Side-chain edits to a minibinder for a bacterial SET domain methyltransferase

A phenylalanine on one strand of the target lay at the center of this site, with a helix and two strands of the binder gathered around it. The target was a bacterial SET domain-containing protein-lysine N-methyltransferase, or possibly one domain of it, and the binder was 63 residues long. All structures and binding outcomes here were computed, not measured.

Target sequence: MSEASQQPMGQRFYPDTIPPFEYEPTRDRFSIPADPRFGEGVVSLVPFSKGDIVFAFTGFFSAQVTQFSLQVRKDLHLHDPYFYGKILHSCQPNTRVYPGKRQFIAVRSIEPGQYVTMDYAQTEDFLFRTFECGCGSRRCRGFVTGKKQRNPAAKQPILHPGYIPLPAVIGESMRTG

Starting binder: MKITEKFLMTLVYNKDEDIPEEVLDEVLDVLKSDPDTVVHDPPNYNDDGEEVVEIRFYRVEKE

Predicted complex (target, then binder):
């Protein structure tokens, strides 16, 4: 039994079919605004310090990269259409994901109003979509690919729209990369 | 969409341990061979309140 109290203003991102769990994201702590330049992104509404658990997550396994998937090992991914699939990339991120513990940990301070970011290349062999980076960091790599995507000429994923697994019942978000 | 036959197998592990590689191999094999089976990694807690890793296999029916 989780000791975490559900707060009335802590509306969940995950559906009621998933039991509440410790450190899950809630709408009093995060929002997902859309920006015309890069689409949806997760913004923190509360501060975090380096080392804090920013949030814990859940998902369902996929043999294929999806728009909202996180690679957990070679050829196996965890799909979350509700929350972390909308975490933006930064070449100097403020979090690091630990898939074994199902947690994102702050690697530096996060102030209210800042985007929560990760470096997609730290986990992903292949991205759903490679893209030009708009993170604005001083060490920005300019173009973001998965670890094994060494050909920057690949502008769009090869994924064909006619074979979308069960995760396709989730809503699509605007993709900016 | 409606989930009708939802519970084929549950594997439970201590949260402080990585999921065994052979279990992940089986998950991948199921995903490749049976596209109608959903494999979910929900949070769960045993009767003592300890967090466990539970991998659940569902079948989804399209209606």
């Amino acid at each position: 039994m989780s000791e975490a109290s559900q707060q009335p203003m802590g509306q969940r991102f995950y559906p009621d079919t998933i039991p509440p769990f410790e450190y899950e994201p809630t709408r009093d702590r995060f929002s997902i605004p859309a920006d015309p330049r890069f689409g949806e992104g997760v913004v923190s509404l509360v501060p975090f310090s380096k080392g804090d658990i920013v949030f814990a997550f859940t998902g369902f396994f996929s043999a294929q990269v999806t728009q909202f998937s996180l690679q957990v090992r070679k050829d196996l991914h965890l799909h979350d259409p509700y929350f972390y699939g909308k975490i933006l990339h930064s070449c100097q991120p403020n979090t690091r994901v630990y898939p074994g513990k199902r947690q994102f940990i702050a690697v530096r301070s996060i102030e209210p109003g800042q985007y929560v970011t990760m470096d997609y290349a730290q986990t992903e062999d292949f991205l759903f979509r490679t893209f030009e980076c708009g993170c604005g960091s001083r060490r920005c790599r300019g173009f973001v690919t998965g670890k094994k995507q060494r050909n920057p000429a690949a502008k769009q994923p090869i994924l064909h729209p006619g074979y979308i697994p069960l995760p396709a019942v989730i809503g699509e978000s605007m993709r900016t990369g | 969409m409606k989930i009708t036959e939802k519970f084929l197998m549950t594997l439970v592990y201590n949260k402080d341990e990585d999921i065994p590689e052979e279990v992940l191999d089986e998950v991948l094999d199921v995903l490749k061979s049976d596209p109608d089976t959903v494999v979910h990694d929900p949070p769960n807690y045993n009767d003592d309140g300890e967090e466990v890793v539970e991998i659940r296999f569902y079948r989804v029916e399209k209606e």

In the starting model, the binder's L24, V27, L31, V39 and I55 surrounded that phenylalanine, the target's F61. The binder's second strand paired with the target backbone at G59 and F61. Binder E21 and D25 formed salt bridges with target R73, and binder D41 with target R102. Each variant was built on the best design so far, called the working design, and compared with it.

Variant 1. D25P was predicted to bind worse than the working design. Binder D25, in the first helix, had paired with target R73, but the proline variant could not be placed reliably on the target. Proline lacks the backbone NH that a helix needs for hydrogen bonding, so a disturbed helix was a plausible cause. The edit was dropped.

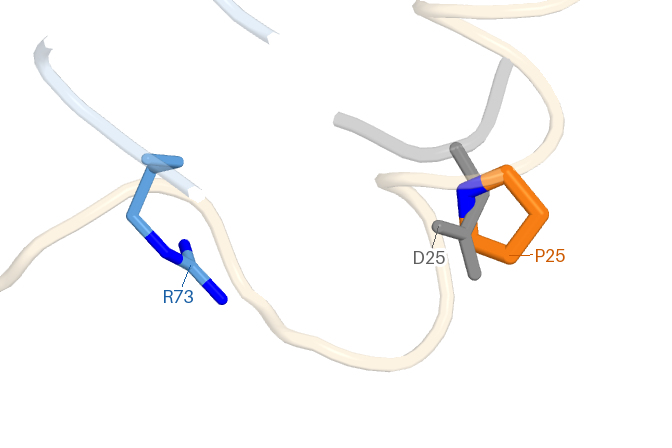
D25P near target R73, with the old side chain in gray, the new one in orange and target residues in blue. Only one of the repeated predictions is pictured each time, with dashes for its possible hydrogen bonds; some don't hold up in repeat predictions, and the text doesn't count them.

Variant 2. The P42Y variant showed far better predicted binding. The proline, on the binder's second strand, had only grazed target T58. Tyrosine lay against target I18 and P19 and hydrogen-bonded to the backbone of T17, while binder Y13, L28 and E51 gained contacts elsewhere. A ring with a polar tip seemed well suited to a loop offering both nonpolar side chains and accessible backbone. This became the working design.

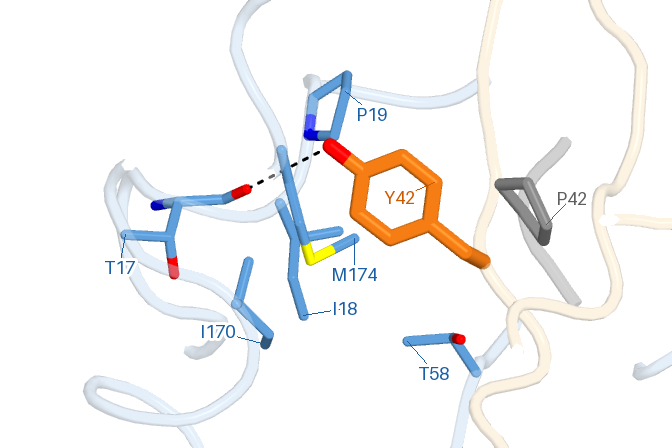
P42Y with target T17, I18, P19 and T58.

Variant 3. E5L+V27Y+R56Y was, by the model's reckoning, a far weaker binder than the working design. Binder position 5, in a loop, traded target A168 for V169, and Y56, on the third strand, merely brushed target I170. In the helix, Y27 kept target F61 but lost L76. Binder L24 and I55 also came away from F61. Poorer packing there may explain the loss, though no single edit could be blamed. None was kept.

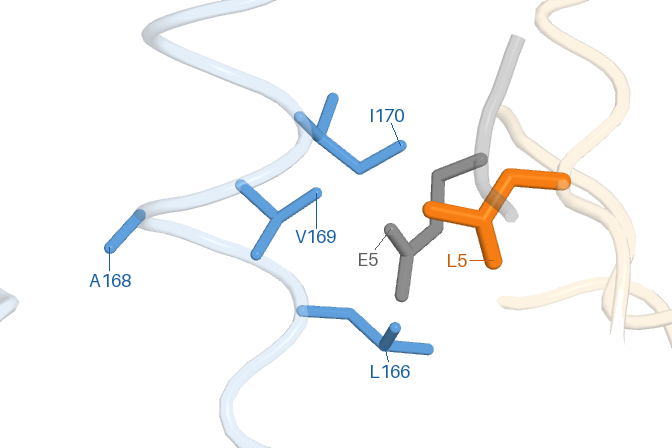
E5L with target L166, A168, V169 and I170.

Variant 4. L31F came out far worse in predicted binding and was discarded. The helix leucine had rested against target F61 and S62. With phenylalanine, the model found no dependable arrangement of the complex, so there were no new contacts to interpret. The larger, stiffer ring may not have fitted the space.

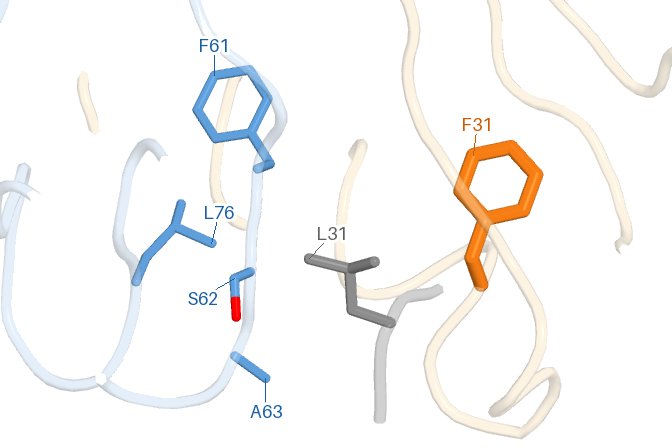
L31F with target F61, S62, A63 and L76, the variant laid onto the earlier design's pose.

Variant 5. The D41N variant showed essentially unchanged predicted binding. On the second strand, asparagine preserved the backbone hydrogen bonds to target T58 and G59 and the contact with F61. It gave up the salt bridge and packing with target R102, which suggested that a negative charge here was worth little. The working design kept D41.

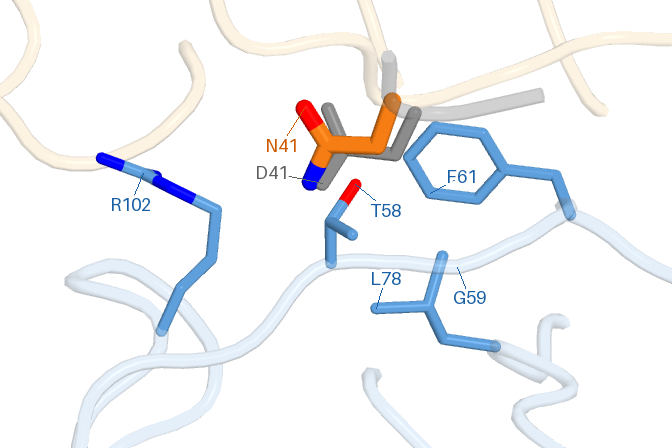
D41N with target T58, G59, F61 and R102.

Variant 6. P43F was judged by the model a far weaker binder and was rejected. This second-strand proline had nestled against target I18, F21 and T58. Phenylalanine kept only F21 of these, reaching F57 and R102 instead, and the binder shifted. Binder K15 lost its salt bridge to target E22, and binder L24 left target F61. The spot appeared to suit proline's compact shape.

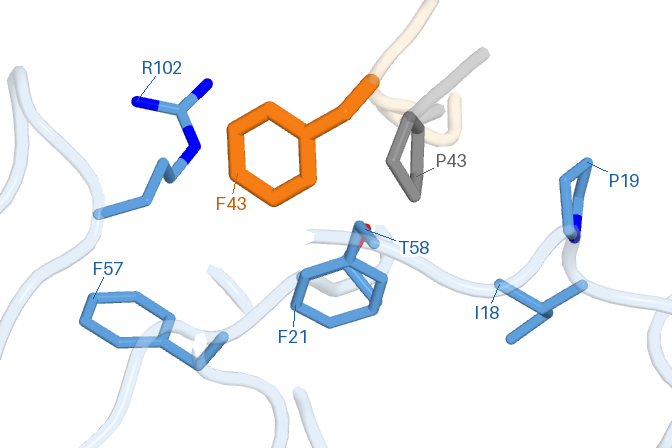
P43F with target I18, F21, F57, T58 and R102.

Variant 7. Y42H ranked below the working design in predicted binding. Histidine still touched target P19 but lost I18 and the hydrogen bond to the T17 backbone, probably because it was too short. New hydrogen bonds from binder H40 and Y45 came alongside other losses, including the salt bridge from binder K15 to target E22. Tyrosine stayed.

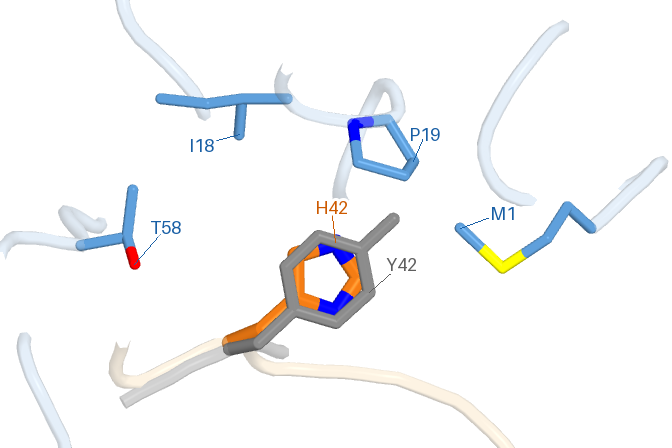
Y42H with target I18, P19 and T58, the old binder laid onto the new pose.

Variant 8. The Y42E variant showed poorer predicted binding and was set aside. Like histidine, glutamate retained only target P19, and neighboring binder P43 lost target T58. Together, the two replacements suggested that a polar group alone was insufficient, and that tyrosine's reach and broad ring mattered.

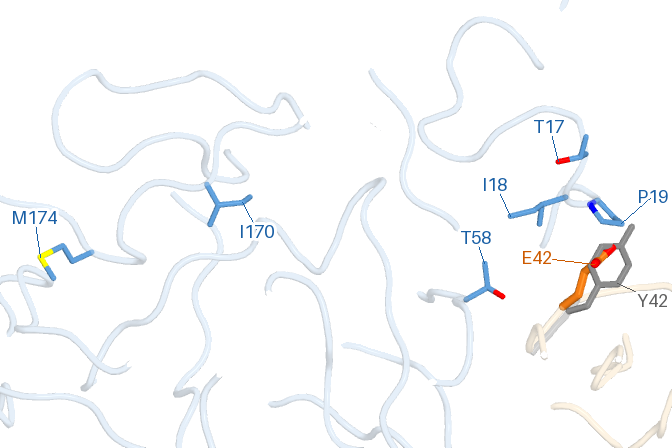
Y42E with target T17, I18, P19 and T58.

Variant 9. D41Y was, in the model's estimate, a stronger binder than the working design. Tyrosine kept the backbone bonds to target T58 and G59 and the packing against F61 and R102. It exchanged the R102 salt bridge for a hydrogen bond and also reached target L78. Since removing the charge had been neutral, the added nonpolar contact was a likely source of the gain. Y41 joined Y42 in the working design.

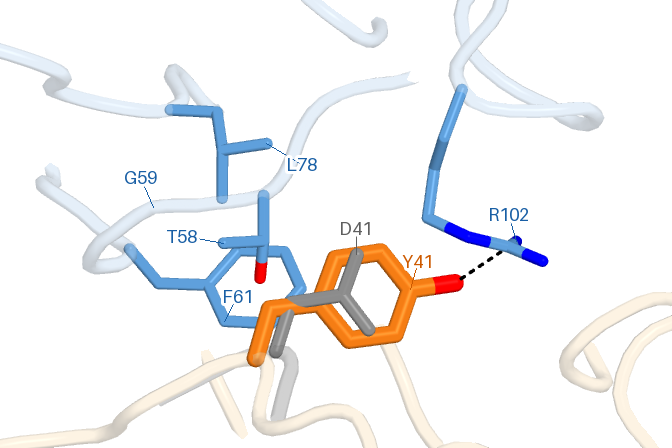
D41Y with target G59, F61, L78 and R102.

Variant 10. L24Y+V27M+P43V was computed to bind far worse. In the binder's helix, Y24 held target R73 and L76 but lost F61, while M27 added L76 to its F61 contact. On the strand, V43 kept target F21 but lost I18 and T58. The binder shifted, and its K15 and D25 lost their salt bridges. This resembled P43F, although the three edits could not be separated here. All were dropped.

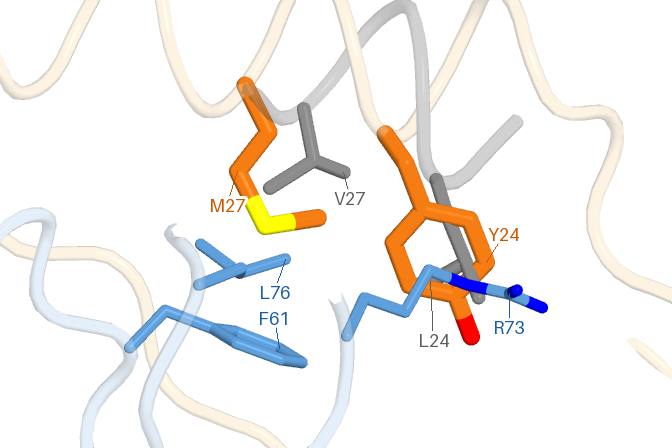
L24Y and V27M with target F61, R73 and L76.

Variant 11. The D25E+Y41E+E51Y variant showed weaker predicted binding and was not kept. Binder E25 maintained the salt bridge to target R73. Binder E41 formed one with target R102 but lost F61 and L78. On the third strand, Y51 stayed against target F21 without glutamate's hydrogen bond to the E22 backbone. Either loss could have contributed.

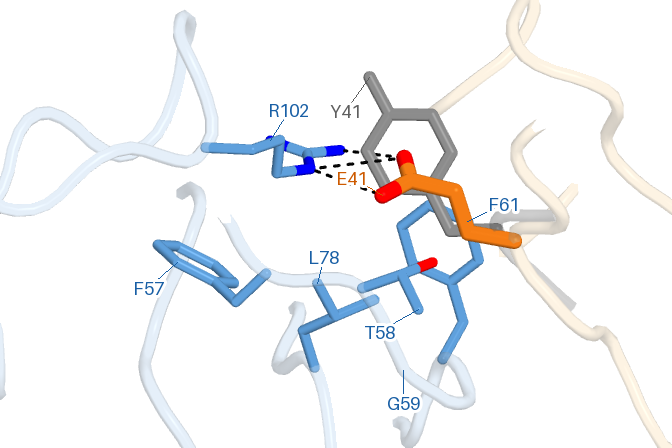
Y41E with target G59, F61, L78 and R102.

Variant 12. E51K was, by the model's reckoning, a weaker binder. Binder E51 had sat close to the like charge of target E22, and lysine turned that into a salt bridge. However, the contact with target F21 and the hydrogen bond to the E22 backbone disappeared, and binder Y41 lost target L78. Those contacts apparently outweighed the better charge match, so E51 remained.

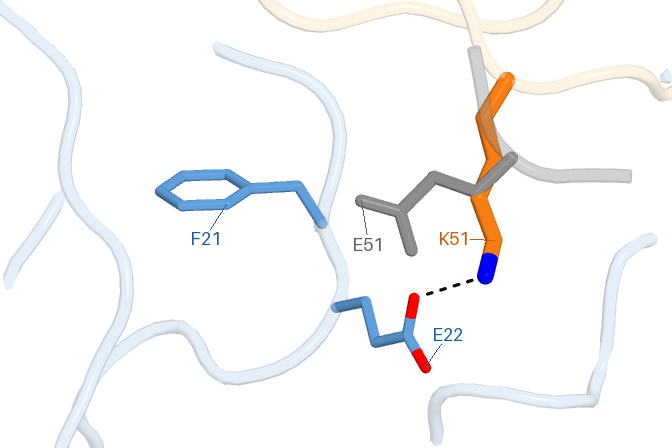
E51K with target F21 and E22.

Variant 13. D16F fell far below the working design in predicted binding and was discarded. This binder loop residue had made a backbone hydrogen bond with target K101. Phenylalanine instead leaned on target V72 and G100, and the binder moved. Adjacent binder K15 lost its links to target E22 and R102, and binder L24 lost target F61. The ring may have found its new surface at the expense of the overall fit.

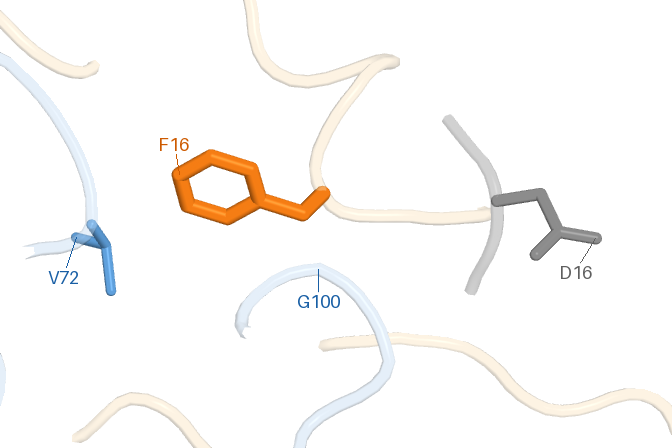
D16F with target V72 and G100, the old binder laid onto the new pose.

Variant 14. The P43E variant showed far poorer predicted binding. Glutamate kept target F21 and gained a salt bridge to R102, but lost I18 and T58. Binder Y41 also lost its backbone pairing with target G59 and its hydrogen bond to R102. Proline, which was retained, may have both filled this spot and held the strand in a shape fit for pairing.

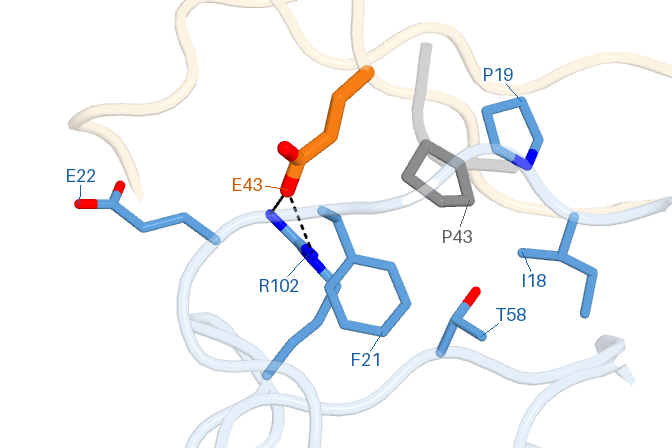
P43E with target I18, F21, T58 and R102.

Variant 15. D25W was rated by the model about as good a binder as the working design. Tryptophan only skimmed target R73, where aspartate had formed a salt bridge. That bridge therefore looked dispensable, supporting the idea that D25P had suffered from proline's effect on the helix. D25 was left in place.

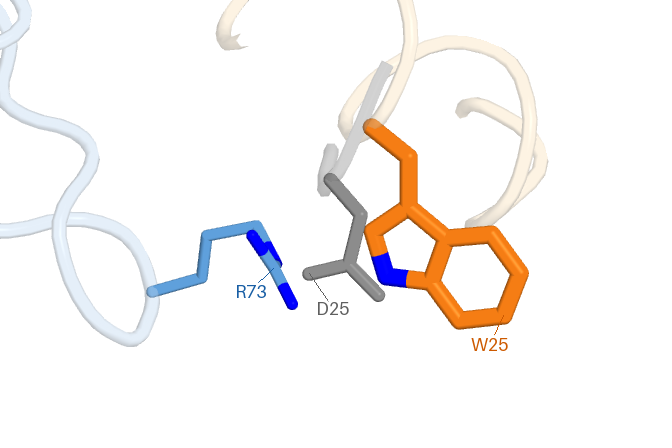
D25W with target R73.

Variant 16. L24M was equivalent in predicted binding and was not adopted. Methionine met the same target residues as the helix leucine, F61, R73 and L76, as might be expected of a similarly sized nonpolar side chain. An extra backbone hydrogen bond between binder E21 and target R73 brought no clear benefit.

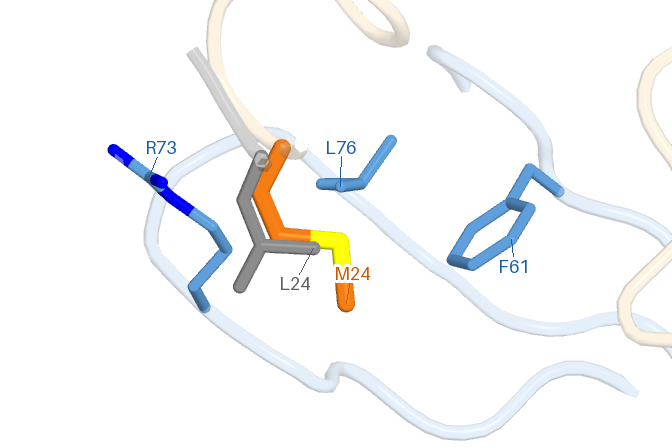
L24M with target F61, R73 and L76.

Variant 17. The F7P+Y41L+V53I variant showed better predicted binding. Binder loop position 7 had no lasting target contact before or after. Binder L41 kept the backbone bonds and the packing against target F61, L78 and R102, without tyrosine's hydrogen bond to R102. On the third strand, I53 settled against R102, which valine had hardly reached. Nonpolar contact along the arginine may have helped, but no edit was tested alone. All three entered the working design.

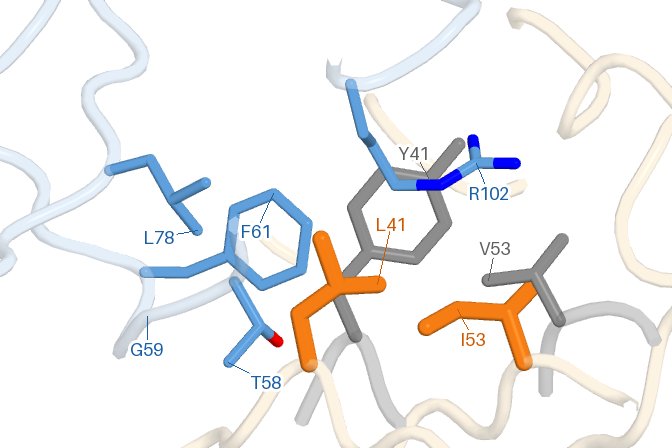
Y41L and V53I with target F61, L78 and R102.

Variant 18. L24Y was, in the model's view, about as good a binder as the working design, which kept its leucine. Tyrosine preserved the contacts with target F61, R73 and L76, although binder D25 lost its salt bridge. This suggested that L24Y alone had not caused the large loss in variant 10, though the surrounding sequence now differed.

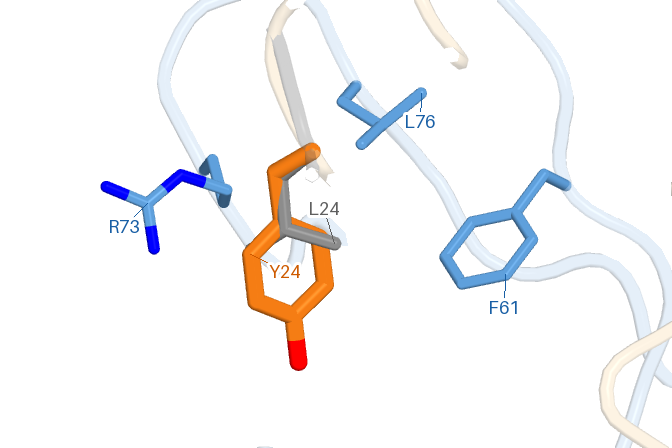
L24Y with target F61, R73 and L76.

The best design overall was variant 17, which differed from the start by F7P+D41L+P42Y+V53I. Its interface was modeled with confidence, and it was predicted to bind far better than the starting design.

Final binder: MKITEKPLMTLVYNKDEDIPEEVLDEVLDVLKSDPDTVVHLYPNYNDDGEEVIEIRFYRVEKE

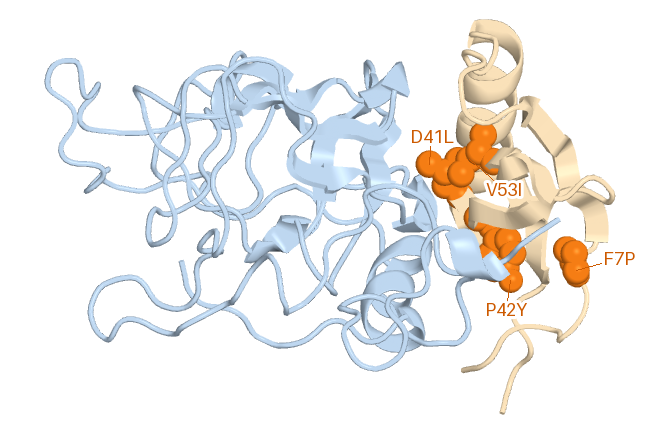
The whole final complex, with the target in pale blue, the binder in pale orange and side chains that differ from the start as orange spheres.

For this target, the predictions favored a binder strand paired with the backbone at target G59 and F61, carrying three distinct side chains. Binder position 41 did best with leucine or tyrosine, which spanned target F61, L78 and R102. Position 42 favored tyrosine, reaching target P19 and the T17 backbone. Position 43 favored proline against target I18, F21 and T58. Nonpolar residues at binder positions 24, 27, 31, 39 and 55 covered target F61, with position 24 accepting leucine, methionine or tyrosine. The predictions also favored keeping binder E51 beside target F21, and the K15 and D16 loop intact. They weighed against proline at helix position 25, phenylalanine at 16, 31 or 43, and any salt bridge gained at the cost of close packing or backbone hydrogen bonds.